The target is a bacterial transglutaminase-like superfamily protein, possibly a single domain of it.

Target sequence: MSQRLPCFEIRLRGEISNTFLQLGVTNFHEAVTFVHQLPYGRNTDRTEYESVLTERKGTCSTKHALLSALCIEQAVEEVKLLTGIYEMEESNTPGVGQVLHAYGLQSIPEAHCYLKYRGKRFDFTRFHHAGEPIRTFLVEQEITPVQIGDFKLAFHRAVMAQWLNERELHRTFDVPRLWYIREQCIEALAESKT

Starting minibinder sequence: SKDEELKFMNDNLAAPFKEKIDKMAAKGPLSEDQKEQLKNFAKIFYNFVKKSVKKSGGDSDLEKRYEKLVESNFGGHPEFMKGFEELKQ

Predicted structure:
């Protein structure tokens, strides 16, 4: 029980803090719970993390950027926002295996976004998660909330290029083709039925 | 071959970064956030170069060729080059 996010009161210090207070959320653990319980869903503007609270949904990027922005407003520097690249495969992401197999792949590099505090990762993307936990990241990069857009995208594509080169796959795939396969995986997840 | 690796990495990494940076710079003077983004792009590229040279066993010719690739794509962007050179130290 020693590995928890810090507990602090939300004081009126900025727009994010004010919005949480107006919702009756008064401390960081309450903010985490509130955001964690929101449905998973793509926000209208993928970079506007404040919309998690107005649209009452979010992604790994917008949910964690919002919580990080709250920490920044409250001068809590010890909670870091990270993006990490992992190997997306059937075991951790049920529903993608068939798409990947069609292209002769076992996995592809996929971006994730999460919090880190005192060496421990915290992921509040989905309250109920299917699949095995992501335990290993190929690479991680500390980012700021505004970097969930173009920077995160560029970082993801850079790791794809590196991944293809290291696996001697660069003669069969390039980054645009791998990105296309990744989008098919995402479409398959969105179309998934019970 | 080294020629194939350098061409692949230019086409799939350096050139796309250059395109994003060129678009950013074309819109006017860079904001402080944009300058920080350029330094972070430089970090991504530096980490890749370092990993590739390490994989090659410290091949100094490969390292010099990557440095030329960086200069040819990013030499016109001082914030990128400053970030890249700082990491080499």
């Amino acid at each position: 029980m020693s590995q928890r996010l810090p507990c602090f009161e939300i004081r009126l210090r900025g727009e994010i803090s004010n919005t949480f207070l107006q919702l009756g959320v008064t401390n960081f653990h309450e903010a985490v719970t509130f955001v964690h319980q929101l449905p998973y869903g793509r926000n209208t503007d993928r970079t506007e993390y404040e919309s998690v609270l107005t649209e009452r949904k979010g992604t790994c990027s917008t949910k964690h950027a919002l919580l990080s922005a709250l920490c920044i407003e409250q001068a809590v520097e010890e909670v870091k926002l990270l993006t990490g690249i992992y190997e997306m495969e059937e075991s951790n992401t049920p529903g993608v295996g068939q798409v990947l197999h069609a292209y002769g792949l076992q996995s592809i590099p996929e971006a994730h976004c999460y919090l880190k505090y005192r060496g421990k990762r915290f992921d509040f993307t989905r309250f109920h998660h299917a699949g095995e936990p992501i335990r290993t990241f190929l690479v991680e990069q500390e980012i700021t909330p505004v970097q969930i857009g173009d920077f995160k995208l560029a970082f993801h594509r850079a790791v794809m290029a590196q991944w293809l080169n290291e696996r001697e796959l660069h003669r069969t795939f390039d980054v645009p083709r791998l990105w296309y396969i990744r989008e098919q995986c995402i479409e398959a997840l969105a179309e998934s039925k019970t | 071959s080294k020629d194939e690796e350098l061409k692949f990495m230019n086409d799939n990494l350096a050139a796309p970064f250059k395109e994003k940076i060129d678009k950013m710079a074309a819109k006017g003077p860079l904001s402080e956030d944009q300058k920080e983004q350029l330094k972070n792009f430089a970090k991504i590229f530096y980490n890749f170069v370092k990993k590739s040279v390490k994989k090659s066993g410290g091949d100094s010719d490969l390292e010099k060729r990557y440095e030329k690739l960086v200069e040819s794509n990013f030499g016109g962007h001082p914030e990128f080059m400053k970030g890249f050179e700082e990491l080499k130290q």

Every structure and outcome here reflects a computed view of the interface, not a laboratory measurement.

The binder's Phe8, on its first helix, rests against the target's Ala161, Leu164, Asn165 and His170. Would dropping Phe8Arg from the panel mean missing a better binder? No, drop it; predicted binding falls far below that of the parent, meaning the best design so far. The variant cannot be placed reliably on the target. A flexible, charged side chain probably makes a poor substitute for a ring on this partly nonpolar patch.

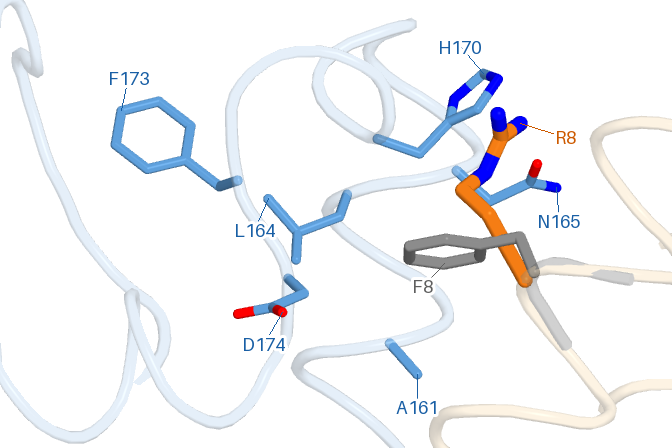
Phe8Arg is overlaid on the parent's pose, with the old side chain gray, the new one orange and target residues, including Leu164 and His170, blue. These views use one predicted model apiece and draw its polar contacts as dashes; the text follows the consensus of the predictions, so the two can differ.

Is Phe8Ile, which puts a branched hydrocarbon in place of the ring touching target Leu164 and His170, worth pursuing? No, it is predicted to bind far worse. No dependable arrangement emerges, which suggests that being hydrophobic is not enough and that the ring's reach or flat shape matters.

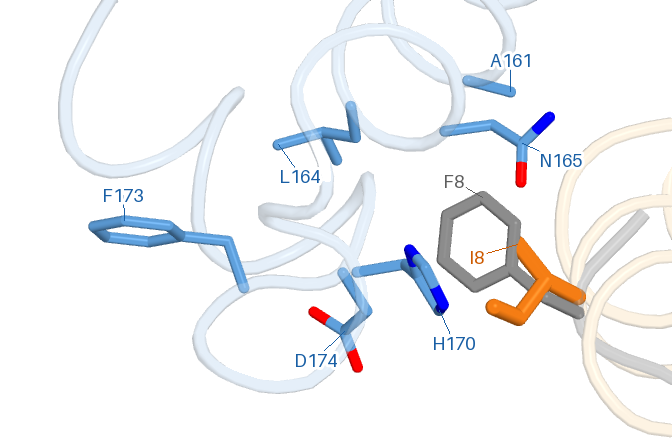
Phe8Ile is overlaid on the parent's pose beside target Ala161, Leu164, Asn165 and His170.

In which direction does Phe8Asn + Ile44Trp push binding, given that it replaces both that ring and a second-helix residue touching target Phe151 and Phe155? Steeply downward, in the prediction. The binder's position becomes uncertain. Losing Phe8 could be enough to explain this, so the bulky tryptophan cannot be judged separately.

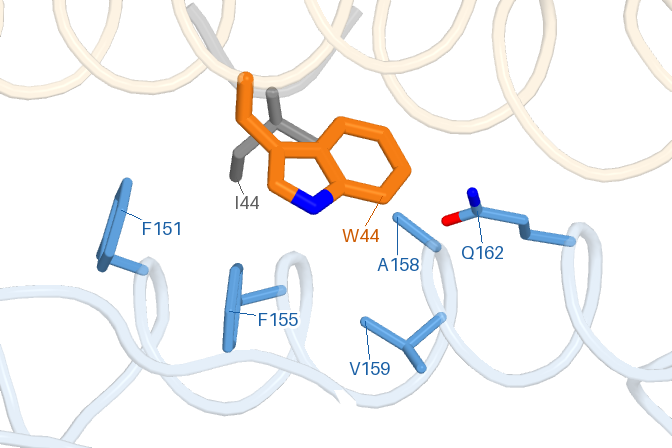
Ile44Trp is overlaid on the parent's pose near target Phe151, Phe155 and Ala158.

The binder's Asn12, on the first helix, touches target Val175 and hydrogen-bonds to its backbone. Is Asn12Tyr an improvement or a regression over the parent? A large regression in predicted binding. The modelled complex is unreliable, but a long aromatic side chain is unlikely to reproduce a short amide's bond to the backbone.

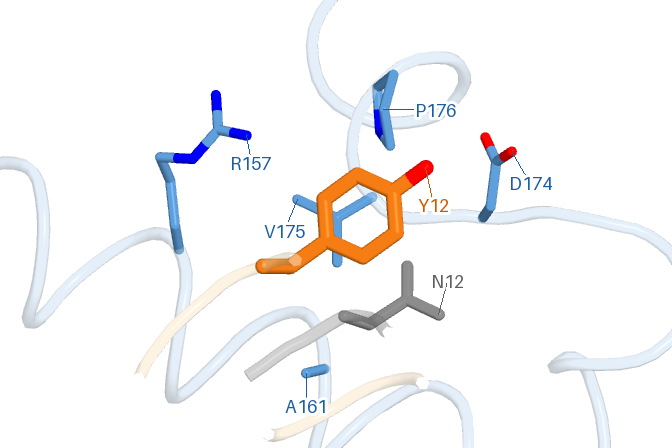
Asn12Tyr is shown with target Asp174, Val175 and Pro176.

Phe8Asp places a small acid where the binder's ring meets target Ala161, Leu164, Asn165 and His170. Would leaving it out mean missing a better binder? No; computed binding declines sharply. There is no trustworthy placement to inspect. Aspartate offers little nonpolar surface, and its charge is probably costly to bury, especially near target Asp174.

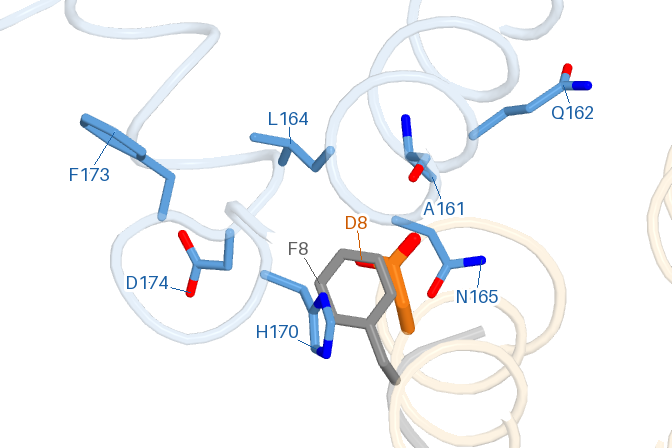
Phe8Asp is overlaid on the parent's pose among target Leu164, His170 and Asp174.

Asn12Thr + Asn40Gln changes the binder's link to the backbone of target Val175 and a second-helix residue lying against target Phe151. Is this variant worth pursuing? No, it is expected to bind far worse. Its position on the target is unresolved. Threonine may be too short to keep the backbone bond, though this pair does not separate the two effects.

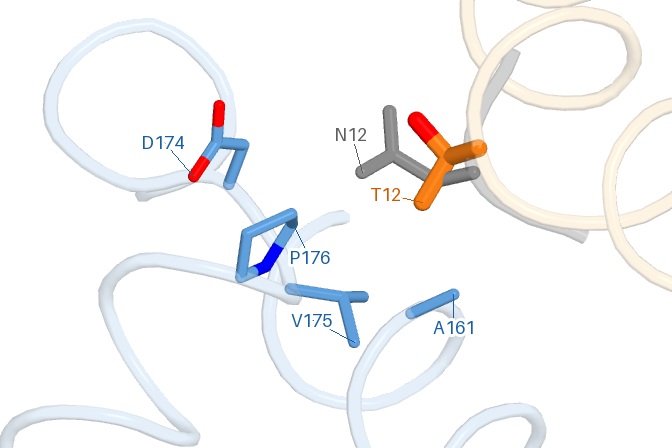
Asn12Thr is shown beside target Asp174, Val175 and Pro176.

Binder Asn40 touches target Phe151, while Lys55, farther along the second helix, only grazes target Asn165, Glu166 and Glu168. Which way does Asn40Gln + Lys55Arg push binding? Strongly upward, by prediction, and this variant becomes the parent. Gln40 keeps the Phe151 contact and adds a hydrogen bond to target Gln147, while Arg55 settles against Glu166. Elsewhere, binder Glu5 gains a hydrogen bond to target Asn165, and binder Met9 meets target Gln162. Glutamine's extra reach and arginine's broad charged tip beside an acidic residue may both help, but neither can take sole credit.

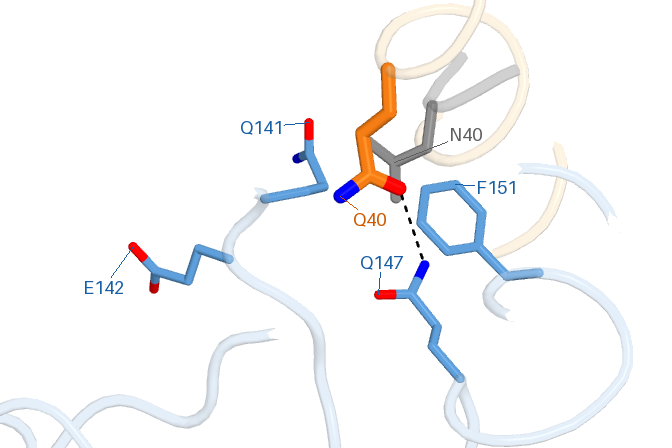
Asn40Gln is shown with target Gln141, Glu142, Gln147 and Phe151.

Is Arg55Leu, which puts a nonpolar side chain where the binder's arginine meets target Glu166, an improvement or a regression? A large regression in modelled binding. Leu55 still touches Glu166, and binder Ile44 gains contact with target Phe151, but binder Gln40 loses its bond to target Gln147. Contact alone seems insufficient at position 55, where the acidic surroundings probably favor a positive charge and hydrogen-bond donors.

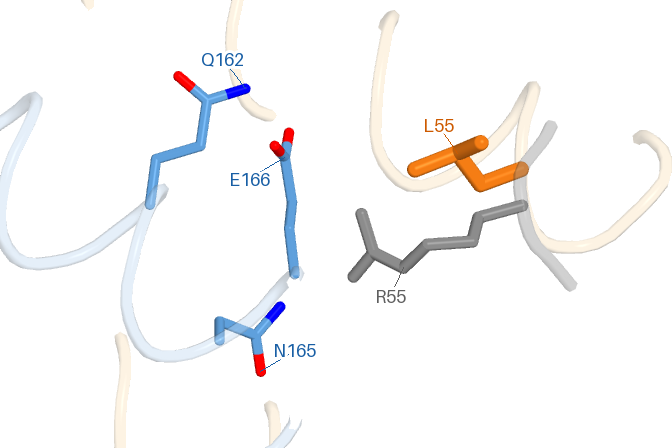
Arg55Leu is shown near target Gln162, Asn165 and Glu166.

Binder Glu5 lies against target Asn165 and hydrogen-bonds to it, while Tyr66, on the binder's third helix, just brushes that residue. Would dropping Glu5His + Tyr66Ser mean missing a better binder? No; predicted binding is far weaker. His5 hardly reaches Asn165, and Ser66 makes no lasting target contact. Binder Phe8 and Met9 both lose Asn165, and Met9 also loses target Gln162. The first helix appears to loosen, whether through the lost hydrogen bond or because Tyr66 helps support the binder's fold.

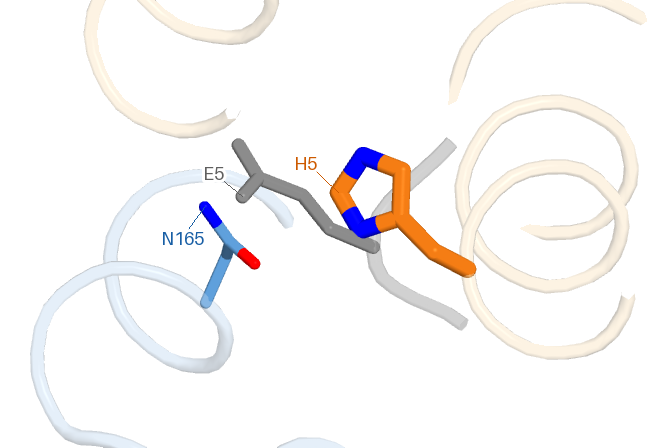
Glu5His is shown next to target Asn165.

Binder Lys20, late in the first helix, touches target Ala154. Is Lys20Tyr worth pursuing? Yes, it is predicted to bind better, and it joins Gln40 and Arg55 in the new parent. Tyr20 lies across target Asp150, Phe151 and Ala154, and the binder shifts. Its Glu5 trades target Asn165 for a hydrogen bond to His170 and a salt bridge with Arg171. Binder Asn12 gains target Asp174, while binder Phe8 leaves target Ala161. A broad ring probably covers this end of the target helix better than a slender lysine does.

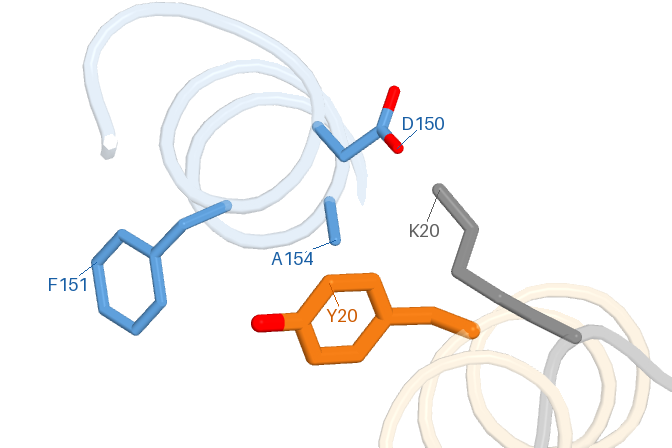
Lys20Tyr is shown with target Asp150, Phe151 and Ala154.

Binder Asn12 now touches target Asp174 and Val175 and still bonds to the latter's backbone. In which direction does Asn12Leu push binding? Far downward, as computed. Leu12 retains only Asp174. Binder Phe8 also loses target Leu164, and binder Gln37 loses a hydrogen bond to the backbone of target Glu142. Because leucine is close to asparagine in shape but has no polar tip, the result points to the amide's hydrogen bond as the important feature.

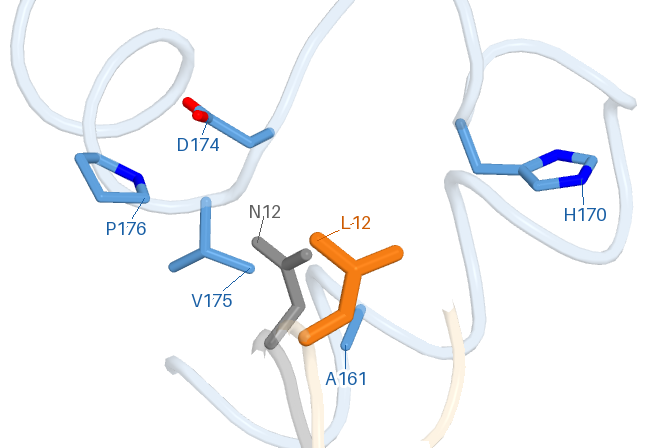
Asn12Leu is shown near target His170, Asp174 and Val175.

In the parent, Tyr20 covers target Asp150, Phe151 and Ala154, while Arg55 now hydrogen-bonds to target Asn165 and His170 and touches Glu168. Is Tyr20Glu + Arg55Met an improvement or a regression? A large predicted regression. Glu20 brings a negative charge close to Asp150, and Met55 rests on target Glu166 without arginine's hydrogen bonds. The binder shifts, and its Glu5 returns from target His170 and Arg171 to Asn165. Charge repulsion and lost contacts could both contribute, in unknown shares.

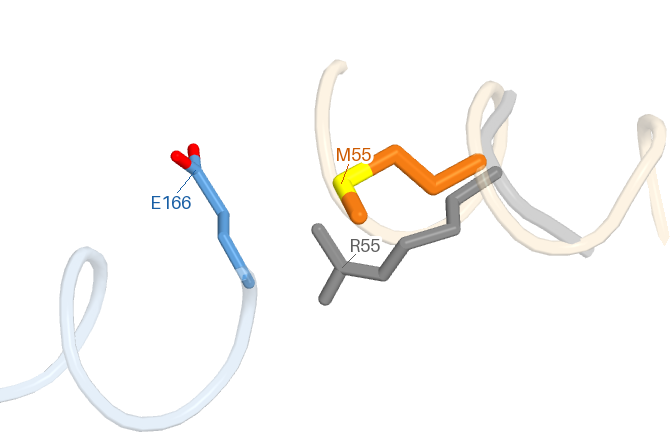
Arg55Met is shown beside target Glu166, with the parent overlaid on the variant's pose.

Glu5Gln + Tyr20Trp neutralizes the binder's partner for target His170 and Arg171 and enlarges the ring over target Asp150, Phe151 and Ala154. Would dropping it mean missing a better binder? No, it is predicted to bind about the same, so the parent stays. Trp20 covers the same residues as tyrosine, while Gln5 has no consistent contact with the target. Another large ring seems acceptable and the Glu5 salt bridge may be dispensable, although a gain at one position could hide a loss at the other.

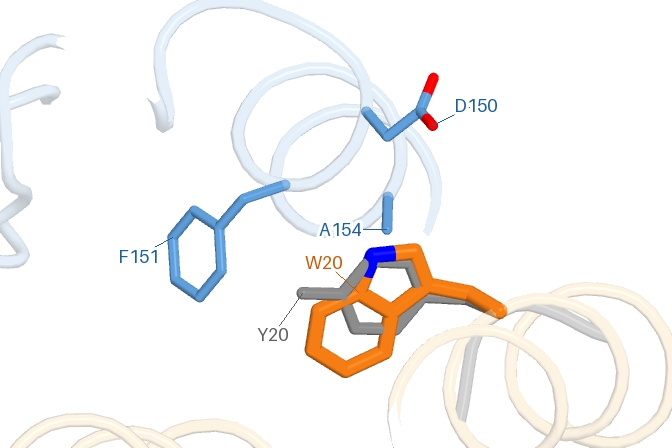
Tyr20Trp is shown against target Asp150, Phe151 and Ala154.

Tyr20Phe + Val53Ile removes the hydroxyl from the ring on that same patch and enlarges a second-helix residue that has no regular target partner. Is it worth pursuing? No, it is modelled to bind worse. Phe20 touches only target Asp150, and Ile53 remains out of steady contact. The binder shifts, its Glu5 losing target His170 and Arg171 and its Leu13 losing target Ala161. A polar group on the ring, which tyrosine and tryptophan share, may help seat it, but an indirect effect of Ile53 cannot be excluded.

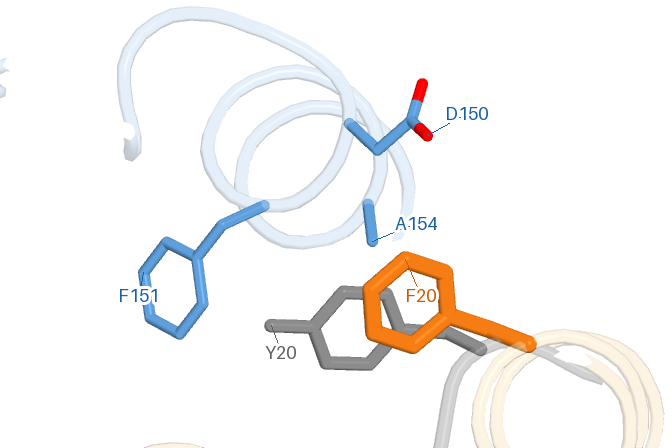
Tyr20Phe is shown alongside target Asp150, Phe151 and Ala154.

Binder Asn12 bonds to the backbone of target Val175, and binder Ile44 sits against target Phe155, Ala158 and Gln162. Which way does Asn12Arg + Ile44Leu push binding? Sharply downward, in the prediction. Arg12 forms a salt bridge with target Asp174 and touches Val175 and Pro176, but the backbone bond is gone. Leu44 keeps only Phe155, and the binder shifts. The new charge pair apparently cannot offset what is lost, though either substitution could be responsible.

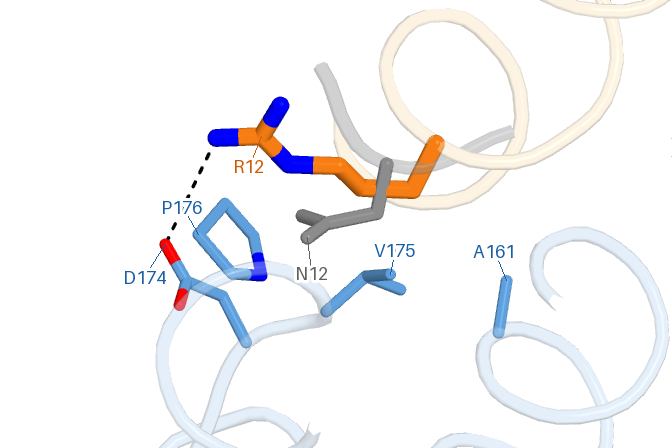
Asn12Arg is shown with target Asp174, Val175 and Pro176.

The best design overall carries Lys20Tyr + Asn40Gln + Lys55Arg. It is predicted to bind far better than the starting design, with a confidently modelled interface.

Its sequence: SKDEELKFMNDNLAAPFKEYIDKMAAKGPLSEDQKEQLKQFAKIFYNFVKKSVKRSGGDSDLEKRYEKLVESNFGGHPEFMKGFEELKQ

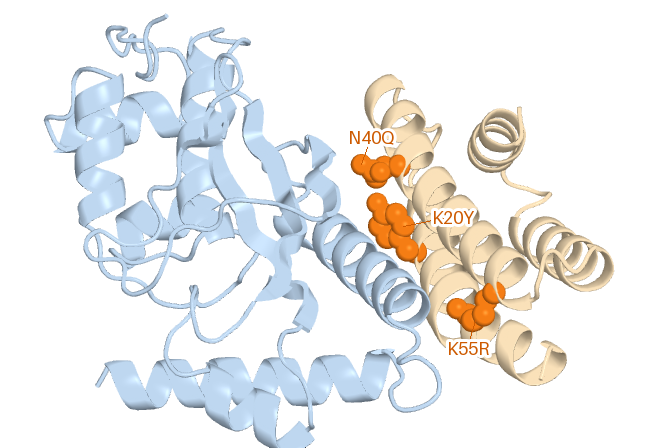
The whole final complex is shown with the target pale blue, the binder pale orange and the side chains that differ from the start as orange spheres.

The predictions favor a binder that lays two helices along the target helix running from Asp150 to Glu166, with nonpolar contacts in the middle and polar ones around them. On the binder's first helix, they favor phenylalanine at position 8 against target Leu164 and His170, and asparagine at 12 to bond with the backbone of target Val175. Position 20 suits a large ring over target Asp150, Phe151 and Ala154: tyrosine, or possibly tryptophan.

On the binder's second helix, Phe41 and Ile44 cover target Phe155 and Ala158, and Phe48 meets target Ala161 and Asn165, although none is tested alone. The predictions favor flanking them with glutamine at 40, which in the final complex bonds to target Gln141 and the backbone of Glu140, together with arginine at 55, which bonds to target Asn165 and His170. They argue against replacing Phe8 with a smaller or charged residue, giving up the Asn12 backbone bond, or making position 55 nonpolar and, less certainly, against putting an acid at position 20 beside target Asp150.